Biochemist: The target is a pyridoxamine 5'-phosphate oxidase N-terminal domain-containing protein from Chloroflexota, possibly one domain of a longer chain. Its sequence is: MKFQEIGNPTYIALETFRKSGEGVVTPVWVTAENGKLYVWTLANSGKAKRIRNNGRVRIAISDARGNPKSEWVEARARVLSDPAEDQKQRERLAKKYGWQFHLFNLMGRFSRNQADHVVLEITEA
The binder is a nanobody of 120 residues, numbered sequentially along the chain, and it starts as: QVQLQESGGGLVQAGGSLRLSCAASGSIDSSTVTGWYRQAPGKQRELLASIFLDGRANYADSVKDRFTISRDNAKNTVYLQINSLKPEDTAVYYCNSAKIRGDVIAPSYWGQGTQVTVSS

Folding the sequences together gives this model.
Amino acid sequence: MKFQEIGNPTYIALETFRKSGEGVVTPVWVTAENGKLYVWTLANSGKAKRIRNNGRVRIAISDARGNPKSEWVEARARVLSDPAEDQKQRERLAKKYGWQFHLFNLMGRFSRNQADHVVLEITEA
Amino acid sequence: QVQLQESGGGLVQAGGSLRLSCAASGSIDSSTVTGWYRQAPGKQRELLASIFLDGRANYADSVKDRFTISRDNAKNTVYLQINSLKPEDTAVYYCNSAKIRGDVIAPSYWGQGTQVTVSS
Repeated sequence: MKFQEIGNPTYIALETFRKSGEGVVTPVWVTAENGKLYVWTLANSGKAKRIRNNGRVRIAISDARGNPKSEWVEARARVLSDPAEDQKQRERLAKKYGWQFHLFNLMGRFSRNQADHVVLEITEA
Repeated sequence: QVQLQESGGGLVQAGGSLRLSCAASGSIDSSTVTGWYRQAPGKQRELLASIFLDGRANYADSVKDRFTISRDNAKNTVYLQINSLKPEDTAVYYCNSAKIRGDVIAPSYWGQGTQVTVSS
């Protein structure tokens, strides 16, 4: 399966790797733009830390629990910490996820400190 | 899985009050958040309030002075008290329960809702 065939799904399973080589799979919201995928996550999350150490990732279309619904695709990821990218991704999430994103906001999940999130840019390997 | 059933809507005069009920079946845990929403014809569905199993509640600014969300864990039911009703509150009111899973929310299905009609 080719990277571009992932498209713009509701969820992807994102596999990131520990220094040991062990893979860790988590479900994530995703946005697509200009042939790239973007994931918005906590800056101190395990996936952000692992990507800073190793930009290799695997992705698959998935359900909300992270169960794969497609073949896995090899990709590369990097962490973007720019506030402008954070604001852009928040706007994309509001448009794509609607009530789910608003519920997330209402619960205060990015609550008190907007700098608590980063953007993962995912590209073809 | 959680199944939810809304009730308590109806026709009410402006200035009146209603208590909406959201009865749940199935398992509810600490990662579950229940929200009340409304949708008027031609409008997008609007989140009004949410509540966790432990009673922590959050409100949209538009309603926090008139609406109160609460829960009765013995009855597995979430309530929305809606006071000082105005014609613009006329809508179908829905509840929904969702589990928080890290960076994503995994929703339950939407029901048919309960109609609230406020006459002037």
Where does it sit?

Structural biologist: On a mostly greasy patch of the target. Helical residues Trp99, Leu103, Phe104, Leu106 and Met107 supply much of it, with Pro27, Val28 and Trp29 alongside. Charge comes from the target's Lys47, Arg65 and Arg109. The binder covers this with all three CDRs and a few framework residues, CDR3 making the most contacts. Structures and gains or losses alike are computed estimates, not measurements.

Biochemist: Start with CDR3. I'd like to know whether the Arg101Asp mutant loses or gains affinity relative to the starting parent.

Structural biologist: It is predicted to lose affinity, by a large margin. In the parent, Arg101 packs on the target's Arg65 despite their like charges. Asp removes that repulsion, yet the model finds no reliable placement for the mutant, so there are no new contacts to compare. Perhaps the shorter side chain gives up too much packing.

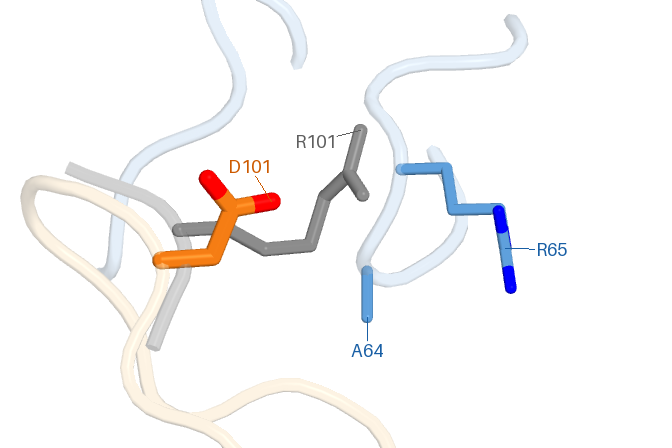
Close-up of Arg101Asp, with the old side chain in gray, the new one in orange, and the target's Ala64 and Arg65 in blue. Throughout, dashed lines are the polar contacts of just the one model drawn; the discussion ignores those that don't recur across predictions.

Biochemist: Should Ile105Tyr, also in CDR3, go into the affinity-maturation round?

Structural biologist: No; it is predicted to undermine binding badly. Ile105 packs on the target's Trp29, Gln100, Leu103 and Phe104, while its backbone hydrogen-bonds to Tyr11 and Gln100. The mutant's pose is too uncertain to read. A likely reason is size: Tyr is bulkier than the Ile it replaces.

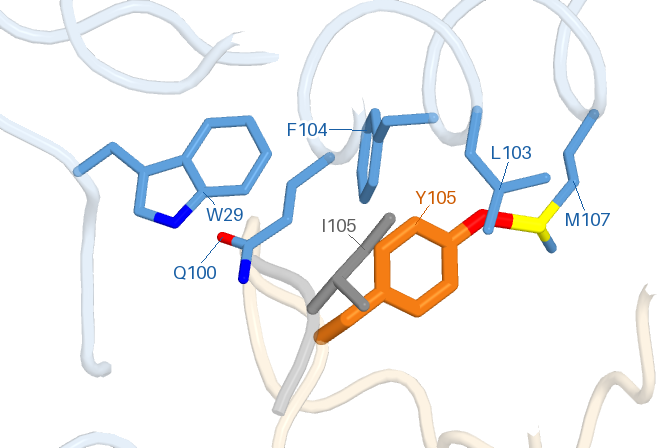
Close-up of Ile105Tyr, with the target's Trp29, Gln100, Leu103, Phe104 and Met107.

Biochemist: Next door, assuming the Val104Ala mutant were built, would it beat the parent?

Structural biologist: Probably not; it is expected to fall short. Val104 packs on the target's Tyr11, Pro27, Val28 and Trp29. Ala is still nonpolar but smaller, so it probably fills less of that greasy surface. The modelled pose is again too unsure to show what remains.

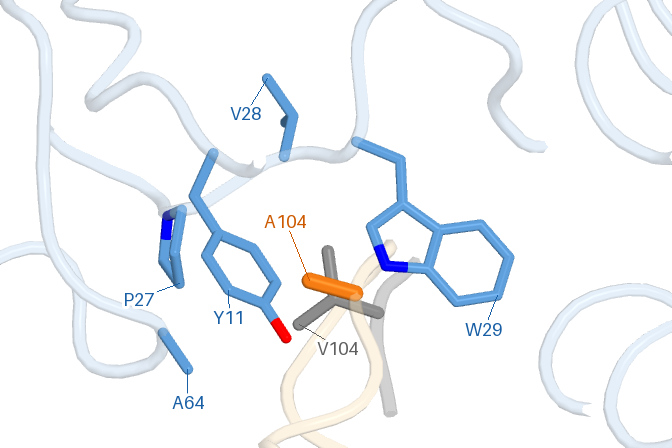
Close-up of Val104Ala, with the target's Tyr11, Pro27, Val28, Trp29 and Ala64.

Biochemist: Moving to CDR2, is the double mutant Ser50Arg/Asn58Pro likely to be harmful to binding?

Structural biologist: Yes, very harmful, according to the prediction. Ser50 only grazes the target's Leu103, Leu106 and Met107, and Asn58 packs on Leu106. Arg brings bulk and charge to a nonpolar area, which may hurt, but the mutations came together and no trustworthy pose separates their effects.

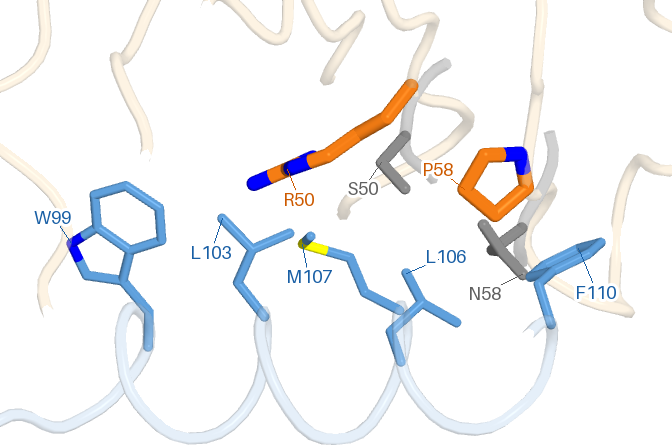
Close-up of Ser50Arg/Asn58Pro, with the target's Trp99, Leu103, Leu106, Met107 and Phe110.

Biochemist: Back at position 105, does Ile105Trp lose or gain affinity against the parent, which is still the starting design?

Structural biologist: It loses affinity, and heavily, in the prediction. The Ile contacts at stake are the same: Trp29, Gln100, Leu103 and Phe104 of the target, plus the backbone hydrogen bonds. Trp is larger still than Tyr, so excess bulk remains a plausible explanation, though no dependable pose confirms it.

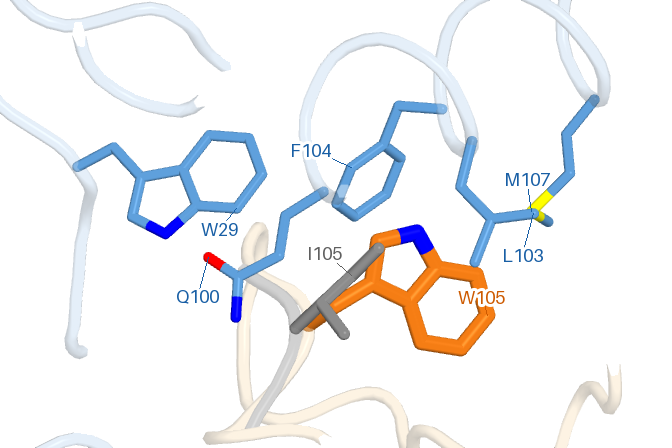
Close-up of Ile105Trp, with the target's Trp29, Gln100, Leu103, Phe104 and Met107.

Biochemist: Gly102 sits in the middle of CDR3. Should Gly102Ala go into the maturation round?

Structural biologist: No; the model expects weaker binding. Gly102 makes only slight contact with the target's Phe104, so lost packing is a poor explanation. Even a small added side chain may be unwelcome here, but without a settled pose that is a guess.

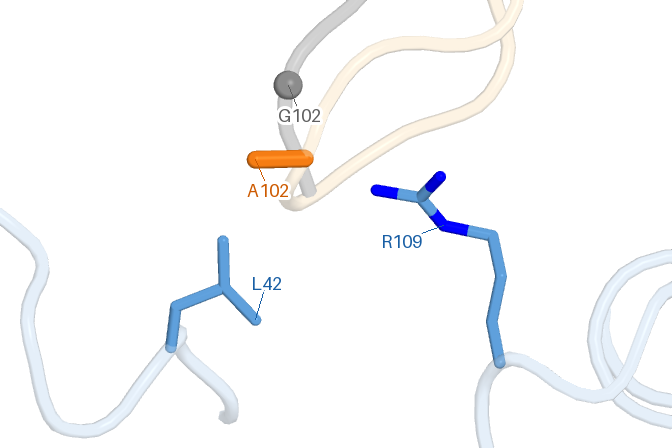
Close-up of Gly102Ala, with the target's Leu42 and Arg109.

Biochemist: And if the Gly102Asp mutant were built instead, would it beat the parent?

Structural biologist: Most likely not; it is predicted to fall far short. Asp adds both size and negative charge where Gly has no side chain. Either could be to blame, and the uncertain pose cannot say which.

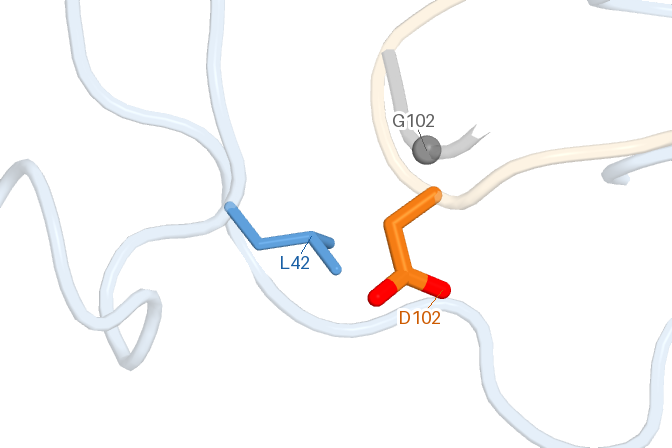
Close-up of Gly102Asp, with the target's Leu42.

Biochemist: Now a pair, Tyr59Trp in CDR2 with Arg101Phe in CDR3. Is it likely to be harmful?

Structural biologist: No, likely beneficial: the predicted gain is clear, and both mutations carry forward into a new parent. Phe101 packs on the target's Ala64 and Arg65, where Arg101 packed on Arg65 alone. Phe also removes the like charge, which may help. Residue 59 just touches Leu106 before and after. Elsewhere, the binder's Ile100 now packs on Phe104. The contacts point towards Phe101, but the pair was not split.

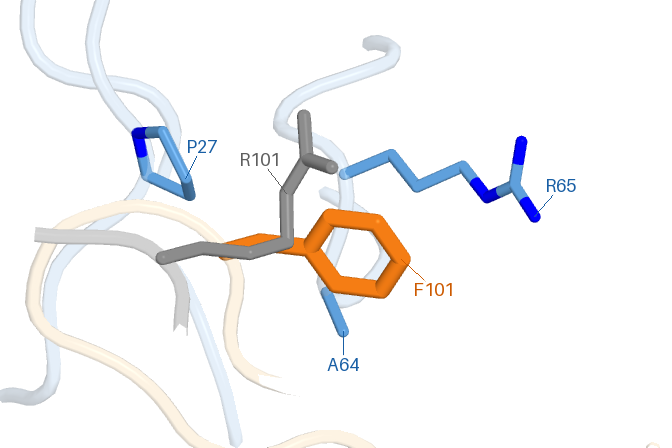
Close-up of Arg101Phe, with the target's Pro27, Ala64 and Arg65.

Biochemist: From that new parent, does the CDR3 double mutant Ile100Pro/Asp103Ser gain or lose affinity?

Structural biologist: A large loss is predicted. Ile100 packs on the target's Phe104 and Met107. Asp103 hydrogen-bonds to Thr41 and forms salt bridges with Lys47 and Arg109. Ser has no charge, so it cannot keep those salt bridges, a probable part of the cost. How much belongs to Pro100 is unknown, as the pose is unreliable.

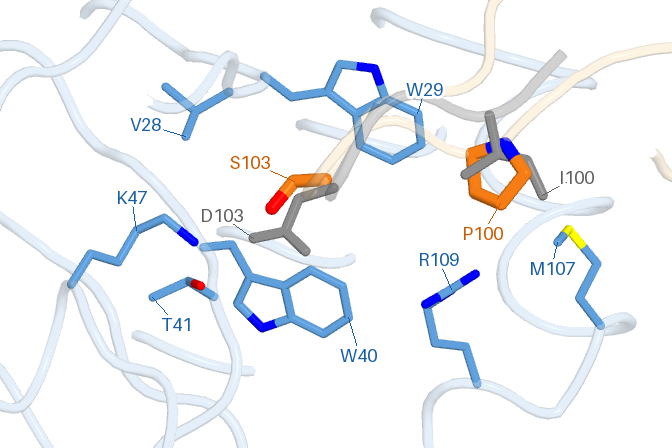
Close-up of Ile100Pro/Asp103Ser, with the target's Val28, Trp29, Trp40, Thr41, Lys47, Met107 and Arg109.

Biochemist: Should Val33Ala/Phe52Trp, one mutation in CDR1 and one in CDR2, go into the maturation round?

Structural biologist: No; binding is predicted to suffer severely. Val33 packs on the target's Leu103 and Met107, and Phe52 on Met107. One side chain shrinks while the other grows, so the fit around Met107 may be upset. The model offers no firm pose, and the two effects cannot be separated.

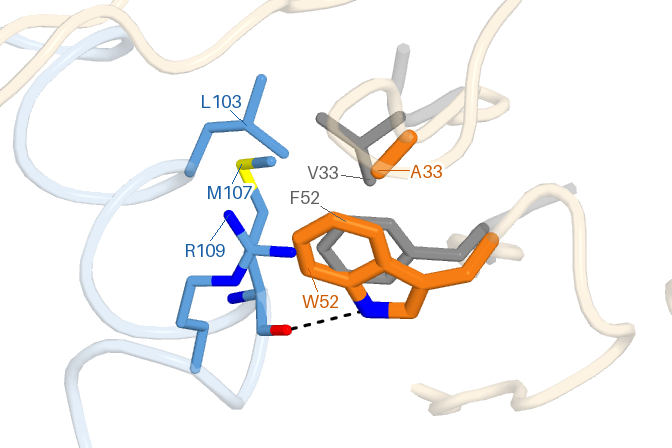
Close-up of Val33Ala/Phe52Trp, with the target's Leu103, Met107 and Arg109.

Biochemist: Assuming the CDR3 mutant Asn96Ile/Val104Leu were built, would it beat the parent?

Structural biologist: Probably not; it is predicted to bind less well. Ile96 packs on the target's Trp99, which Asn96 only brushed. Leu104 keeps Tyr11, Pro27, Val28 and Trp29 but loses Ala64. The binder's Ile105 gains Met107, while Val33 loses Leu103, Ala98 loses Trp99 and Ile100 loses Phe104. Perhaps the added bulk disturbs neighbouring packing, but neither mutation can be singled out.

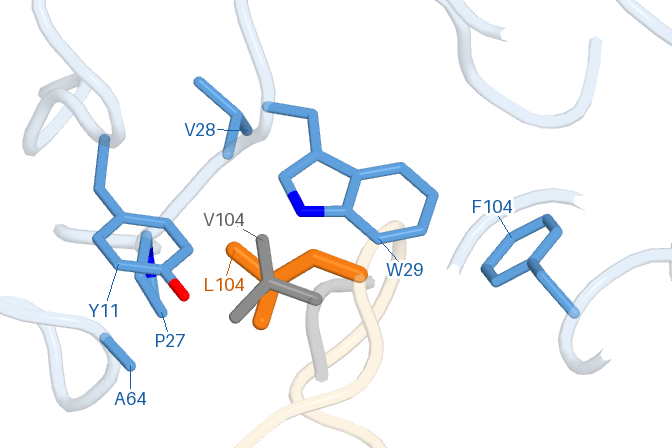
Close-up of Val104Leu, with the target's Tyr11, Pro27, Val28, Trp29, Ala64 and Phe104.

Biochemist: Is Ser108Ala, near the end of CDR3, likely to be harmful?

Structural biologist: No, likely beneficial. It is predicted to beat the parent clearly, so it joins Trp59 and Phe101 in the new one. Both Ser108 and Ala108 pack on the target's Trp99, so the listed contact does not change. Dropping a polar hydroxyl beside a largely nonpolar ring may explain the gain.

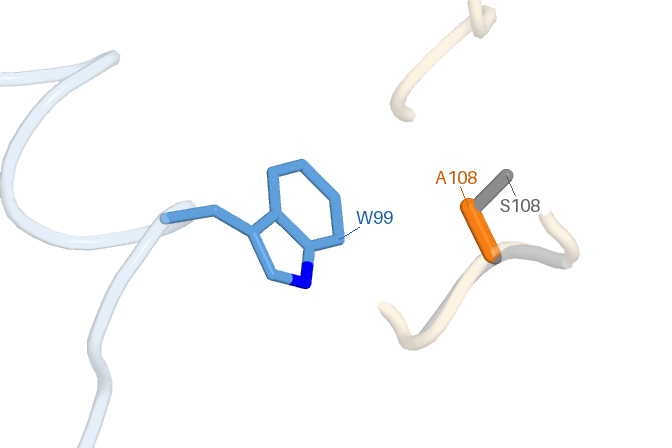
Close-up of Ser108Ala, with the target's Trp99.

Biochemist: Against this latest parent, does Asp103Met/Ile105Gln gain or lose affinity?

Structural biologist: It loses a great deal in the prediction. Met103 packs on the target's Phe110, but the salt bridges from Asp103 to Lys47 and Arg109 vanish. Gln105 makes a side-chain hydrogen bond to the backbone of Gln100, yet loses packing on Trp99 and Leu103. Swapping charge for grease at 103 and grease for polarity at 105 probably suits neither spot, though the shares are unknown.

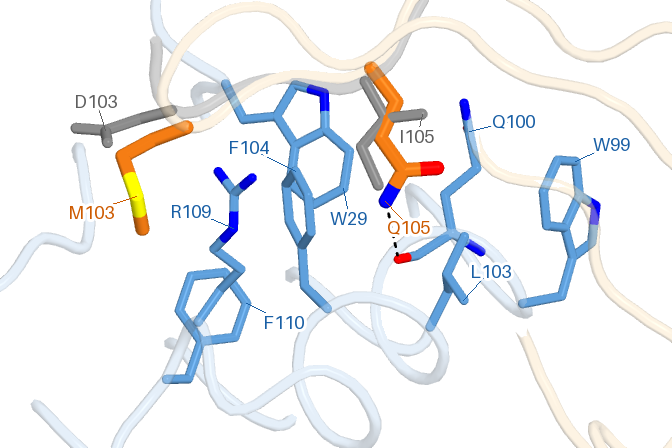
Close-up of Asp103Met/Ile105Gln, with the target's Trp29, Trp99, Gln100, Leu103, Phe104, Arg109 and Phe110.

Biochemist: Should Phe101Ser go into the maturation round?

Structural biologist: No; it is predicted to weaken binding greatly. Phe101 packs on the target's Ala64 and Arg65, while Ser101 merely grazes Pro27 and Ala64. Also gone are Ile100's packing on Phe104, Gly102's backbone hydrogen bond to Arg109 and Asp103's salt bridge with Arg109. Ser is probably too small and polar to replace the aromatic ring.

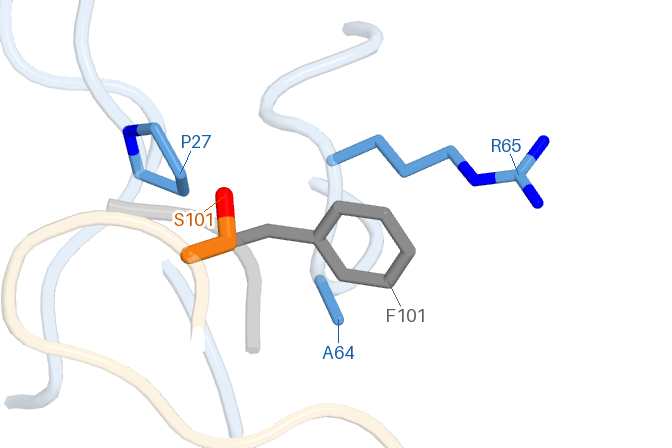
Close-up of Phe101Ser, with the target's Pro27, Ala64 and Arg65.

Biochemist: If the Pro107Asn mutant were built, again in CDR3, would it beat the parent?

Structural biologist: Probably not; weaker binding is predicted. Pro107 packs on the target's Tyr11, whereas Asn107 holds no lasting contact. Asp103 also loses its salt bridge with Arg109, and Ala106 its backbone hydrogen bond to Gln100. Asn's polarity may suit the Tyr11 contact less well than Pro.

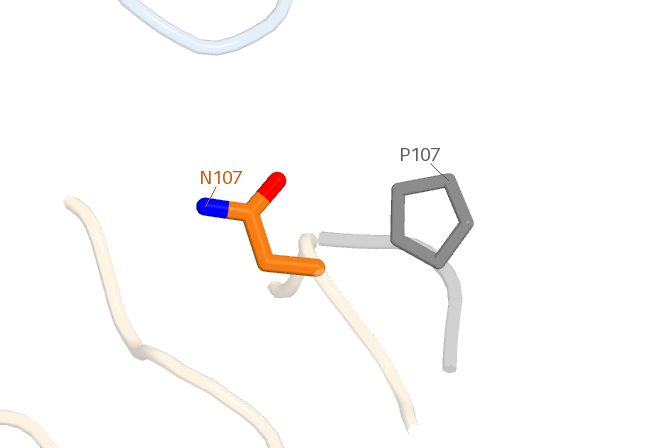
Close-up of Pro107Asn, with the old binder laid onto the new pose and no target residue close enough to be drawn.

Biochemist: Is the CDR2 double mutant Asn58Asp/Trp59Tyr likely to be harmful?

Structural biologist: No, likely neutral: the prediction puts it about level with the parent, which stays unchanged. Residue 58 still packs on the target's Leu106, and residue 59 still touches it lightly. The salt bridge between the binder's Asp103 and Arg109 disappears, without a visible penalty overall. Small opposing effects could be hidden in the pair.

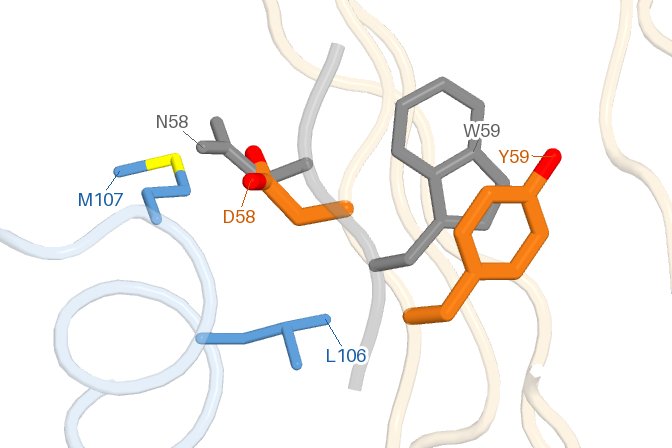
Close-up of Asn58Asp/Trp59Tyr, with the target's Leu106 and Met107.

Biochemist: Last, does Ser50Glu/Asn58Leu, also in CDR2, gain or lose affinity against that parent?

Structural biologist: A large loss is predicted. Glu50 still only skims the target's Leu103, Leu106 and Met107. Leu58 trades Leu106 for Met107 and Phe110. The binder gains a salt bridge from Asp61 to Arg109 and packing of Asp103 on Thr41, but Val33 loses Leu103 and Met107, and Tyr37 loses Trp99. A charge at 50 facing nonpolar residues may contribute, though the pair leaves that open.

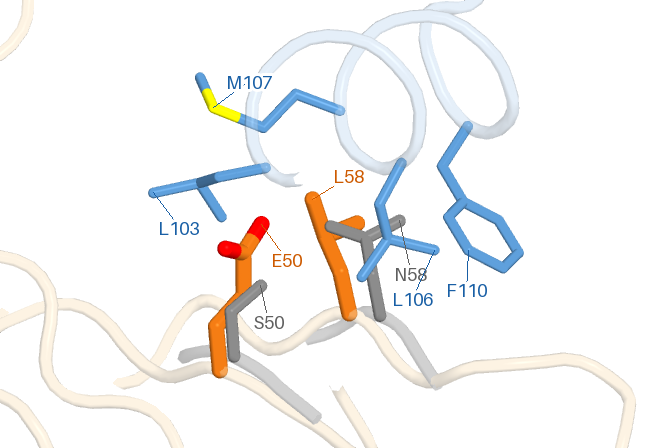
Close-up of Ser50Glu/Asn58Leu, with the target's Leu103, Leu106, Met107 and Phe110.

Biochemist: So which design ends up best?

Structural biologist: The parent carrying Tyr59Trp, Arg101Phe and Ser108Ala. It is predicted to be far better than the start, with moderate confidence in its modelled interface. Its sequence is: QVQLQESGGGLVQAGGSLRLSCAASGSIDSSTVTGWYRQAPGKQRELLASIFLDGRANWADSVKDRFTISRDNAKNTVYLQINSLKPEDTAVYYCNSAKIFGDVIAPAYWGQGTQVTVSS

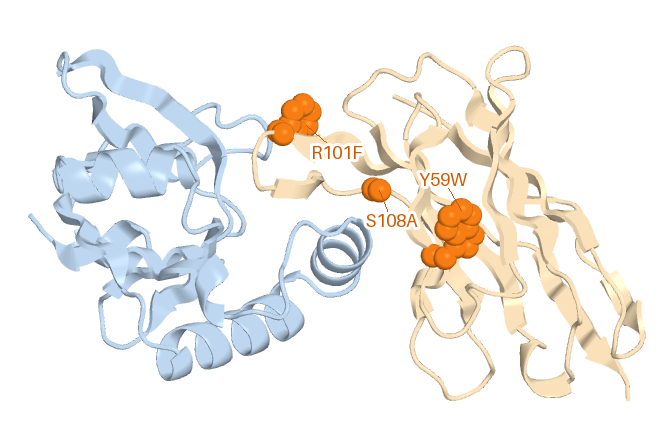
The whole final complex, with the target in pale blue, the binder in pale orange, and the side chains that differ from the start as orange spheres.

Biochemist: What does this target want from a binder, then?

Structural biologist: The predictions favor a snug, mostly nonpolar CDR3 with one well-placed negative charge. At 105, keep Ile: Tyr and Trp each fail alone, and Gln fails alongside a change at 103. At 104, Val looks best; Ala is worse alone, and Leu is worse when paired. At 101, favor Phe over Asp or Ser, remembering that its gain arrived with Trp59. Leave 102 as Gly, since Ala costs binding and Asp costs more.

Asp103 faces the target's Lys47 and Arg109, so a negative charge makes sense there. Both replacements came in losing pairs, however, and the Arg109 bridge seems dispensable in one neutral mutant. Pro107 is favored over Asn beside Tyr11, and Ala108 over Ser beside Trp99.

Around Leu103, Leu106 and Met107, retain Val33 and Phe52, though they were only changed together. Keep Ser50 small and uncharged: Arg and Glu both appear in heavily losing pairs. Position 58 seems to tolerate Asp, while Pro and Leu remain doubtful, and Tyr or Trp may serve equally at 59. Above all, avoid extra bulk at 102 and 105, and avoid trading away the greasy contacts for polar ones.